Student: A tryptophan sits on a helix at this site, beside a phenylalanine. The target is an M67 family metallopeptidase from a Chloroflexota bacterium, possibly one domain of it: MSAPRGLLLAREHVRQMIDHVARAYPLEACGLVAGQDGRSTRVYPIPNVAARPDRYRMDPQAQWQAFRDLEAQGWDLVAIYHSHPGGKPYPSPRDLAEATYPVVYLIWAPVGNTWVVRGYMLHQGRPQPVPVRWQ

The starting design is a 90-residue minibinder: SKDDLSPEEQKIINILIKILQNPQETAKTKHRIATAFYDFYDKIAKKTSDSKLKAFSKEEAEIFNKLIKFYTKLIVLYGIGISFLELMLE

Here is the predicted structure of the unmutated complex.
């Protein structure tokens, strides 16, 4: 019942995520996004340690290090991102079943020669779209 | 007057506050309650023309926003901890 919150991404952070998801193709990439005052402050690319090409599992050591860094900076975790290299920028059934964090999930997917992203809250059992803007 | 809570609505609000204060209640549940309170006061702050009510509602929304951030942190730390344990068992 909560209203979706918009997320404003700095263009540099969008470039960082696109570079990461493109470099990982055709495997899923994942990471964390810190923010403050409704704006992104840092992107943390996180190694995907899943043994399968159709899912992601963030390395927990790298997650911990990123969380310690964003806490030391006085930032919040505002989003988690991952890519669907062969799919759409929509949550999969696995994404919905495994989503536990009450933050924005940014889902990247290729469209032609570019990448698109959509944002969702997932922790309440169904996807709730969240507006995503940059600059 | 039209923003007054009925006795039934006040009872529900009091129950939610008690749940939010209960140390045995999960961070996920408290996050959901804090989010609902934030949305409530944020809507009042945006709609009202009463300057005193607007200021009060903005202050309340900020308090609940800080609680949302706190419970998000706890949920994330718990999830990271579980991921470590799962990795150790593999």
């Amino acid at each position: 019942m909560s209203a979706p919150r918009g997320l404003l991404l700095a263009r540099e952070h969008v470039r960082q995520m696109i570079d990461h998801v493109a470099r990982a193709y055709p495997l899923e990439a994942c990471g964390l996004v810190a923010g403050q005052d409704g704006r992104s402050t840092r992107v943390y690319p996180i190694p995907n340690v899943a043994a399968r090409p159709d899912r992601y599992r963030m390395d927990p050591q790298a997650q911990w290090q990123a969380f310690r860094d964003l806490e030391a900076q006085g930032w919040d975790l505002v989003a988690i991102y991952h890519s669907h290299p062969g799919g759409k920028p929509y949550p999969s059934p696995r994404d919905l079943a495994e989503a536990t964090y009450p933050v924005v999930y940014l889902i990247w997917a290729p469209v032609g020669n570019t990448w698109v992203v959509r944002g969702y809250m997932l922790h309440q059992g169904r996807p709730q779209p969240v507006p995503v803007r940059w600059q | 007057s039209k923003d007054d809570l009925s006795p039934e609505e006040q009872k529900i609000i009091n129950i939610l506050i008690k749940i939010l204060q209960n140390p045995q209640e999960t961070a996920k549940t408290k996050h959901r309650i804090a989010t609902a309170f934030y949305d409530f006061y944020d809507k009042i702050a945006k709609k009202t023309s009463d300057s005193k009510l607007k200021a009060f509602s903005k202050e309340e929304a900020e308090i609940f926003n800080k609680l949302i951030k706190f419970y998000t942190k706890l949920i994330v730390l718990y999830g990271i901890g579980i991921s470590f344990l799962e990795l150790m068992l593999e």

How do they meet?

Tutor: All the structures and binding effects we discuss are computed, and none is measured. The binder's second helix lies across those target residues, Trp64 and Phe67, and reaches the target's Pro60 and Pro102. We compare each binder mutant with the reference, the best design so far.

Student: Is binding poorer with asparagine in place of Lys28 and valine in place of Leu77?

Tutor: Yes, it is predicted to be far poorer. Lys28 only grazes target Thr100, whereas Leu77 rests against target Trp64 and Phe67. Shorter valine may not reach those rings, but the mutant has no reliable pose to confirm that.

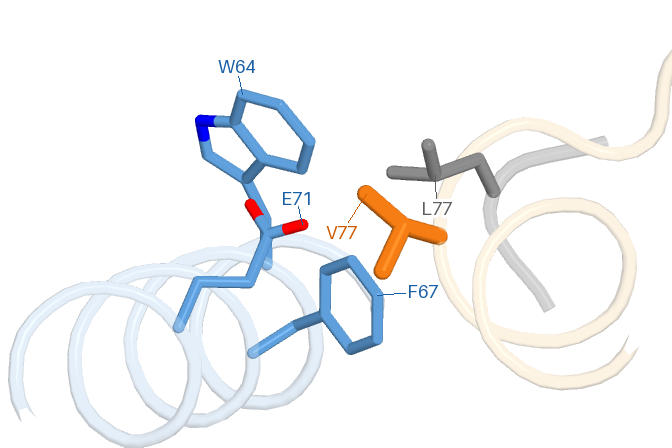
Valine (orange) in place of Leu77 (gray), overlaid on the reference pose, with target Trp64, Phe67 and Glu71 (blue). Dashes in these pictures mark polar contacts in a single prediction; some don't hold up in repeat predictions, and the text doesn't count them.

Student: What is the net effect of glutamine in place of Tyr38 and histidine in place of Ser83?

Tutor: A large predicted loss. Tyr38 brushes target Arg5, and little Ser83 fits against target Pro60. Histidine may crowd that spot, though the mutant's placement is uncertain.

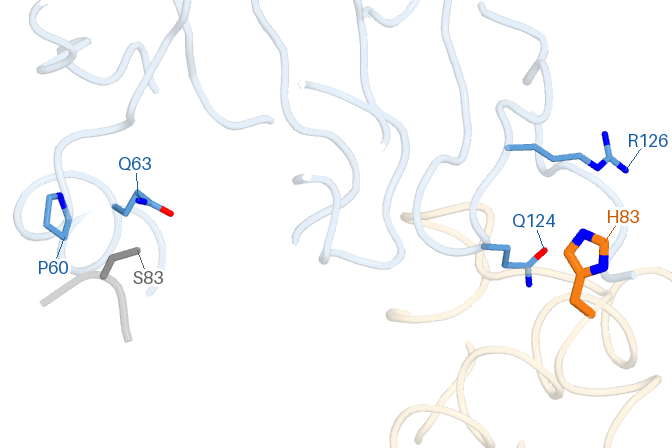
Histidine in place of Ser83, overlaid near target Pro60 and Gln63.

Student: Where does the mutant with tyrosine in place of Phe64 and histidine in place of Phe70 stand?

Tutor: About level with the reference in predicted binding. Neither second-helix position steadily touches the target before or after, which may explain the tolerance. Neither replacement is kept.

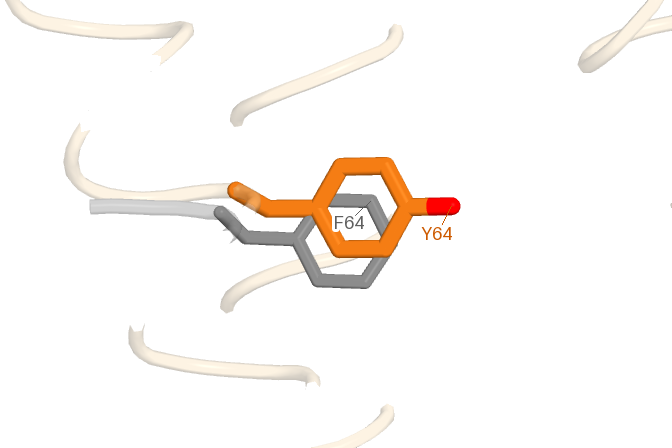
Tyrosine in place of binder Phe64, with no target residue close enough to draw.

Student: Does binding suffer with tryptophan in place of Tyr38 and phenylalanine in place of Ser83?

Tutor: Yes, greatly, in the prediction, and no dependable pose emerges. Both rings tried at position 83 accompany losses, suggesting little room beside target Pro60. However, both mutants also alter Tyr38, near target Arg5.

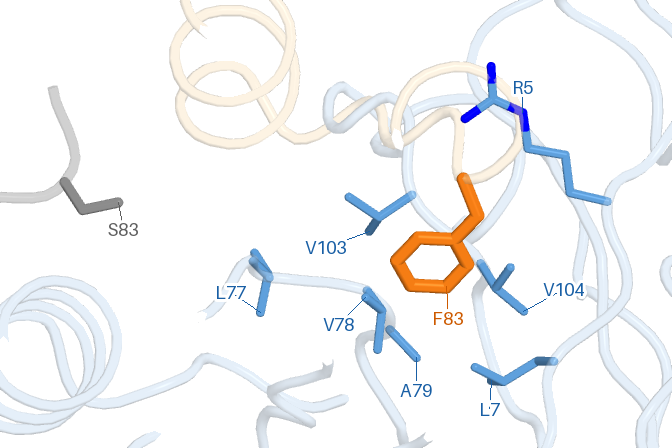
Phenylalanine in place of Ser83, overlaid with target residues including Arg5, Leu77 and Val103.

Student: What comes of isoleucine in place of Thr26 and asparagine in place of Asp39?

Tutor: A large gain in predicted binding, so this becomes the reference. Both sit in the first helix. Position 26 has no lasting target contact either way. Asp39 skims target Met1 and Ser2, and asparagine skims only Ser2. Removing a charge or improving helix propensity might help, but the contacts don't explain the gain.

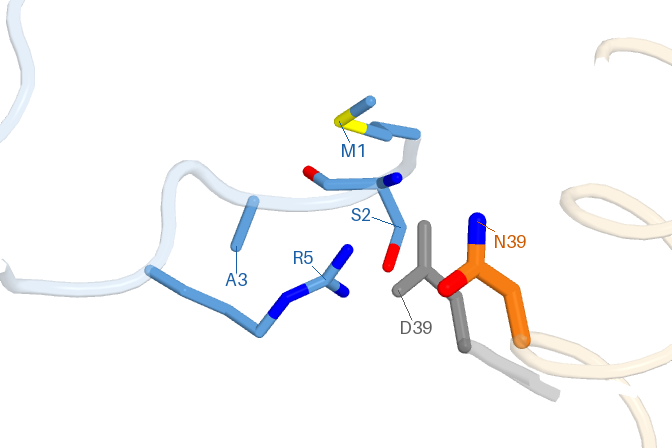
Asparagine in place of Asp39, with target Met1, Ser2, Ala3 and Arg5.

Student: Where do leucine in place of Pro23 and tyrosine in place of Phe84 leave us?

Tutor: Roughly level, as computed, so the reference stays. Position 23 remains off the interface. Phe84 lies against target Pro60 and Gln61, and tyrosine retains the Pro60 contact, which may suffice.

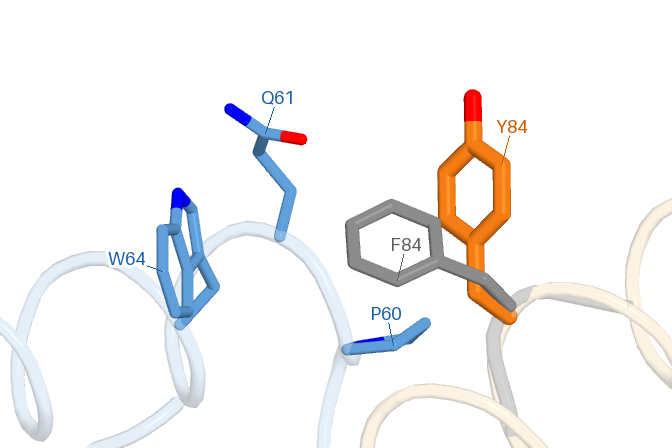
Tyrosine in place of Phe84, with target Pro60, Gln61 and Trp64.

Student: Is binding weaker with aspartate in place of Asn39 and alanine in place of Glu90?

Tutor: Yes, it is expected to be much weaker, with no trustworthy pose. Alanine cannot make the salt bridge that terminal Glu90 forms with target Arg57, and aspartate restores a charge near target Ser2. Either could be responsible.

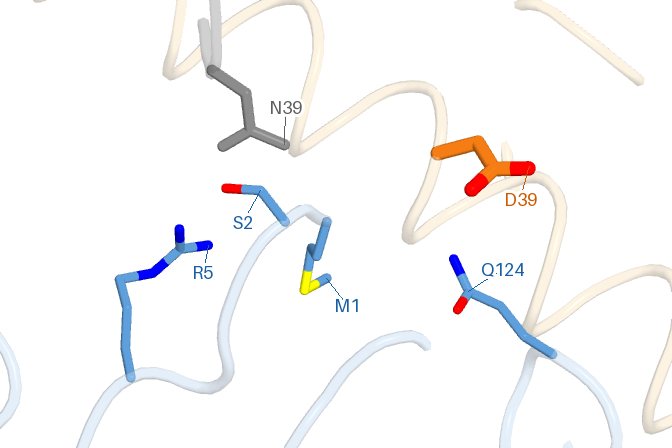
Aspartate in place of Asn39, overlaid near target Met1, Ser2 and Arg5.

Student: What is the net result of asparagine in place of His31 and isoleucine in place of Glu86?

Tutor: A steep predicted loss. In the reference, first-helix His31 leans on target Pro102, and Glu86 lightly touches target Arg57. Losing the ring or the complementary charge could matter, but the new contacts can't be established.

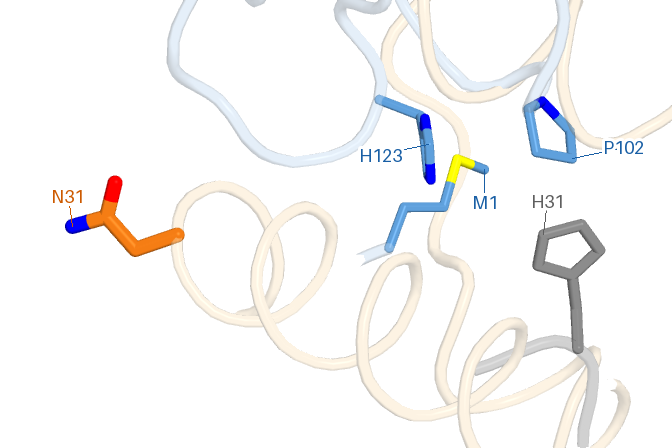
Asparagine in place of His31, overlaid near target Met1, Pro102 and His123.

Student: How does the mutant with isoleucine in place of Thr72 and alanine in place of Glu90 compare?

Tutor: Far behind the reference in modelled binding, and without a convincing pose. Thr72 nestles against target Pro102, where isoleucine may be too bulky. Alanine again removes the partner of target Arg57, so the causes are entangled.

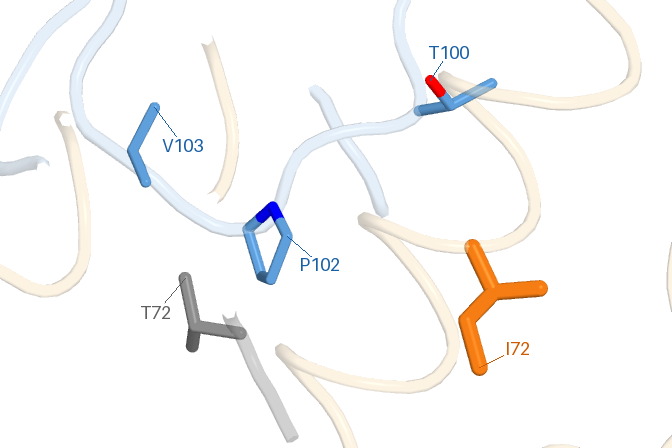
Isoleucine in place of Thr72, overlaid near target Thr100, Pro102 and Val103.

Student: Does binding fall with leucine in place of Lys28 and alanine in place of Gly81?

Tutor: No, it is predicted to strengthen, and both replacements join the reference. Lys28 rests on target Thr100, while leucine settles against target His123. Ala81, like the glycine, has no steady target contact, but may stabilize the second helix. Binder Glu90 also adds packing against target Arg57. Neither replacement can be credited alone.

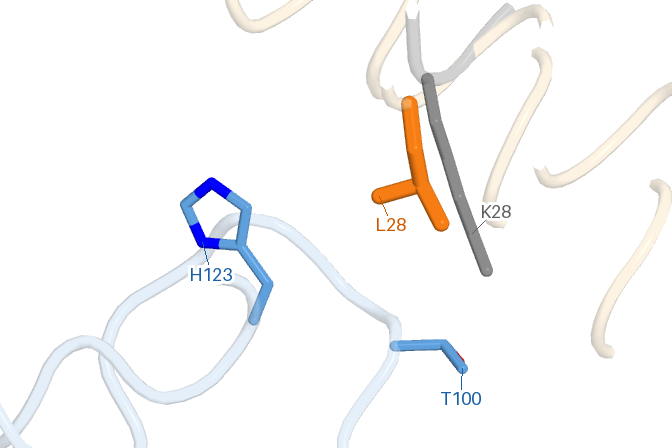
Leucine in place of Lys28, with target Thr100 and His123.

Student: What is the overall effect of lysine in place of Gln21 and tyrosine in place of Phe84?

Tutor: Essentially none is predicted, and neither is kept. Position 21 stays clear of the target. Tyrosine preserves the packing against target Pro60 and Gln61 and adds a hydrogen bond to Gln61, which perhaps only replaces one to water.

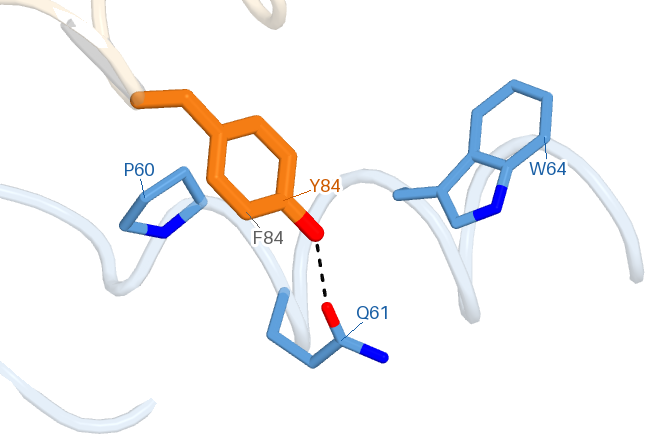
Tyrosine in place of Phe84, beside target Pro60, Gln61 and Trp64.

Student: Where do asparagine in place of Ser51 and isoleucine in place of Thr72 put the binder?

Tutor: Far behind, by prediction, with its placement unresolved. Ser51 has no regular target contact, so suspicion falls on isoleucine beside target Pro102, this time with binder Glu90 intact.

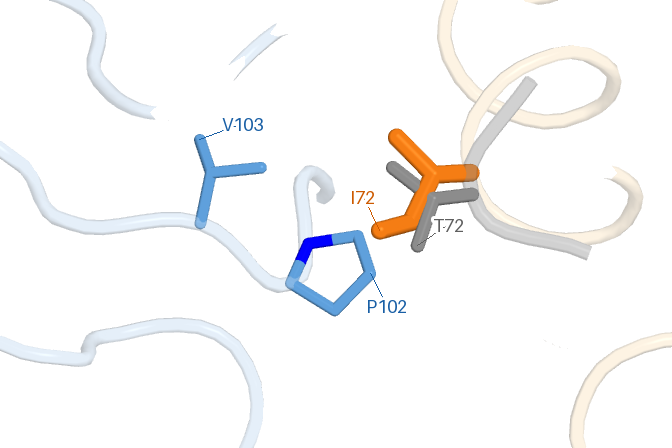
Isoleucine in place of Thr72, with target Pro102 and Val103.

Student: Is binding poorer with tyrosine in place of Phe64 and aspartate in place of Glu90?

Tutor: No, computed binding is comparable, and the reference stays. Binder position 64 remains outside the interface. Aspartate gives up packing against target Arg57 but keeps the salt bridge, suggesting that charge matters more than length.

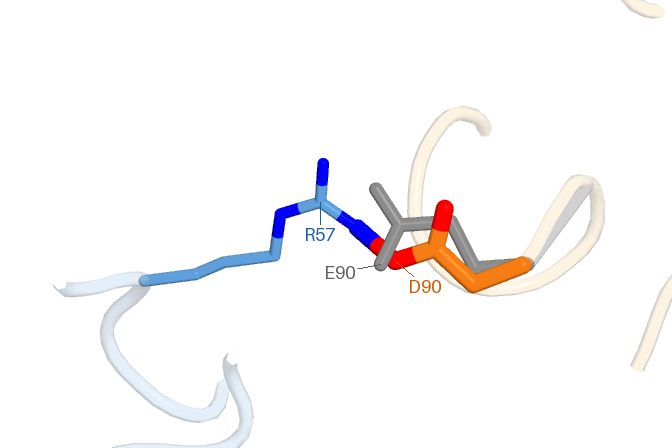
Aspartate in place of Glu90, with target Arg57.

Student: What follows from alanine in place of Lys46 and tyrosine in place of Ile80?

Tutor: A large predicted loss. Lys46 hardly reaches target Ala3, but Ile80 sits among target Gln63, Trp64 and Phe67. A long, polar-tipped ring may not fit there, although the mutant's pose is too uncertain to tell.

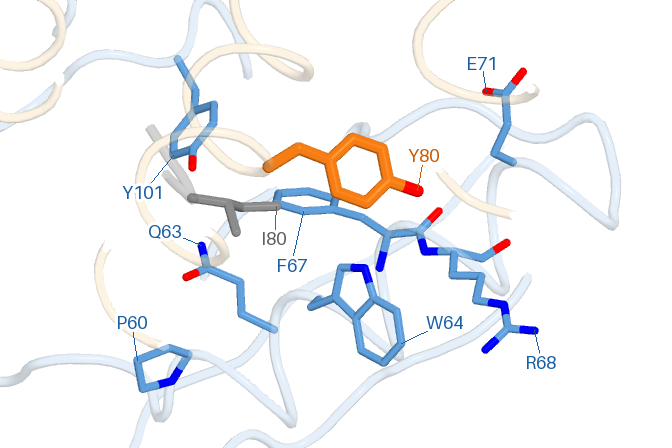
Tyrosine in place of Ile80, with target residues including Gln63, Trp64 and Phe67.

Student: Where does the mutant with tryptophan in place of Thr72 and tyrosine in place of Lys73 stand?

Tutor: Far behind in predicted binding. Tryptophan extends beyond target Pro102 to the target's Leu77, Tyr101 and Val103. But tyrosine loses Lys73's packing against target Phe67 and Glu71, including the Glu71 salt bridge. Binder Lys69 also parts from target Asp76, and binder Ile75 from Pro102. The added packing apparently cannot compensate.

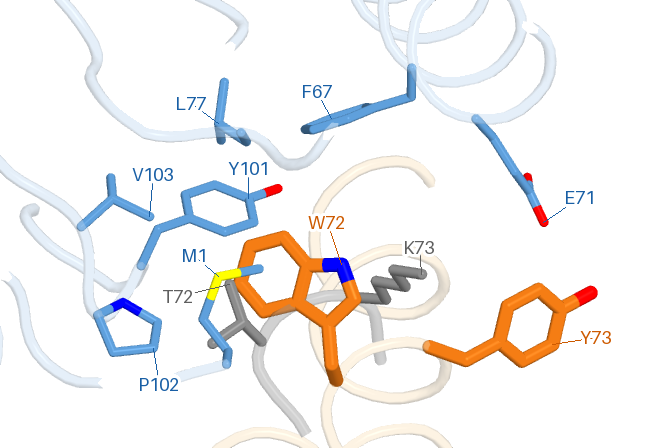
Tryptophan in place of Thr72 and tyrosine in place of Lys73, with target residues including Phe67, Glu71 and Pro102.

Student: Does binding weaken with threonine in place of both Val76 and Ser83?

Tutor: Yes, sharply, in the prediction, leaving no credible pose. Val76 meets target Phe67 and Tyr101, where threonine could bury an unsatisfied hydroxyl. At position 83, an extra methyl might crowd target Pro60.

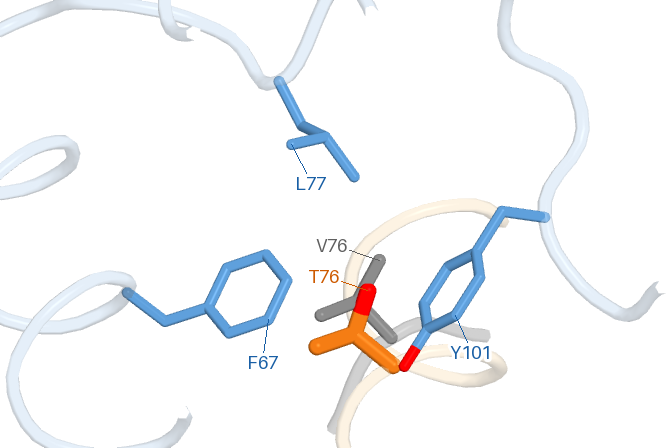
Threonine in place of Val76, with target Phe67, Leu77 and Tyr101.

Student: What is the net effect of leucine in place of Lys69 and tryptophan in place of Thr72?

Tutor: A heavy computed loss, and the mutant can't be placed reliably. Leucine cannot reproduce Lys69's salt bridge to target Asp76, and tryptophan may disturb the fit around target Pro102.

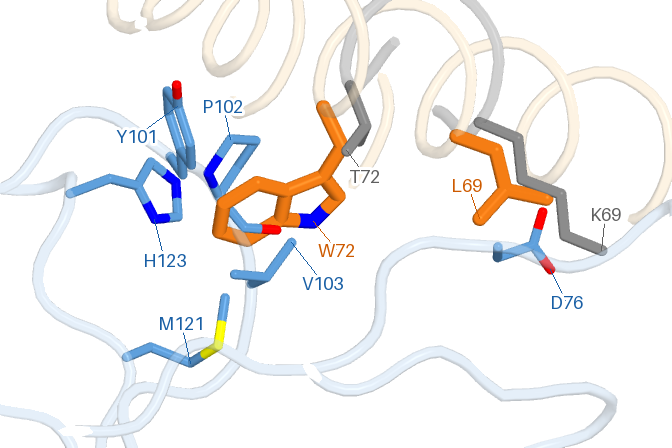
Leucine in place of Lys69 and tryptophan in place of Thr72, overlaid near target Asp76, Tyr101 and Pro102.

Student: How does the mutant with glutamine in place of Leu28 and alanine in place of Leu77 compare?

Tutor: It is predicted to fall behind the reference. Glutamine trades packing against target His123 for a hydrogen bond to the backbone of target Thr100. Alanine loses touch with target Trp64 and Phe67, and binder Ile80 also loses Phe67. As with valine, shortening position 77 plausibly uncovers those rings.

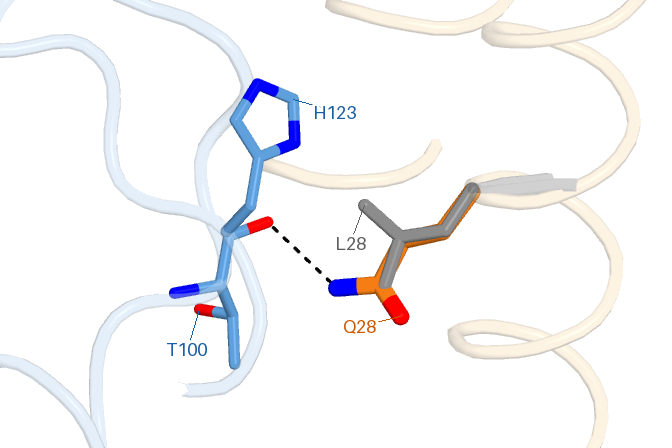
Glutamine in place of Leu28, with target Thr100 and His123.

Student: Which design is best overall?

Tutor: The one carrying Ile26, Leu28, Asn39 and Ala81, predicted to bind far better than the start: SKDDLSPEEQKIINILIKILQNPQEIALTKHRIATAFYNFYDKIAKKTSDSKLKAFSKEEAEIFNKLIKFYTKLIVLYGIAISFLELMLE

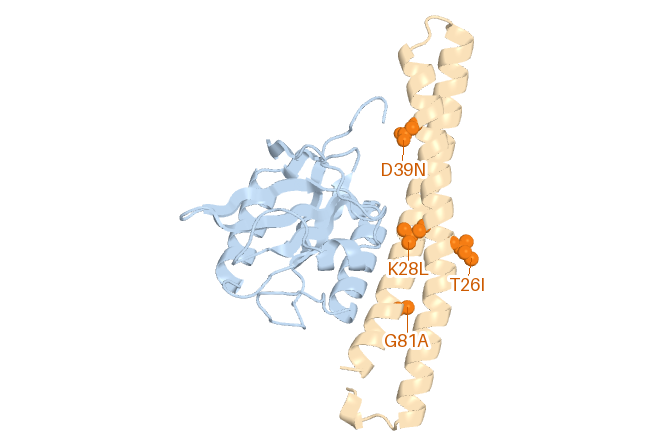
The final complex, with the target pale blue, the binder pale orange and side chains differing from the start as orange spheres.

Student: So what does this target want from a binder?

Tutor: Replacements come in pairs here, so individual preferences are inferences. The predictions favor aliphatic side chains at binder positions 76, 77 and 80, covering the target's aromatic patch of Trp64, Phe67 and Tyr101. Around that core they favor complementary charges: Lys69 for target Asp76, Lys73 for target Glu71, and either acid at 90 for target Arg57.

The target's Pro102 appears to suit binder His31 and compact Thr72, while its Pro60 suits small Ser83 and either phenylalanine or tyrosine at 84. The predictions also favor keeping Ile26 with Asn39, and Leu28 with Ala81. They argue against enlarging 72, 80 or 83, shortening 77, making 76 polar, or giving up the salt bridges.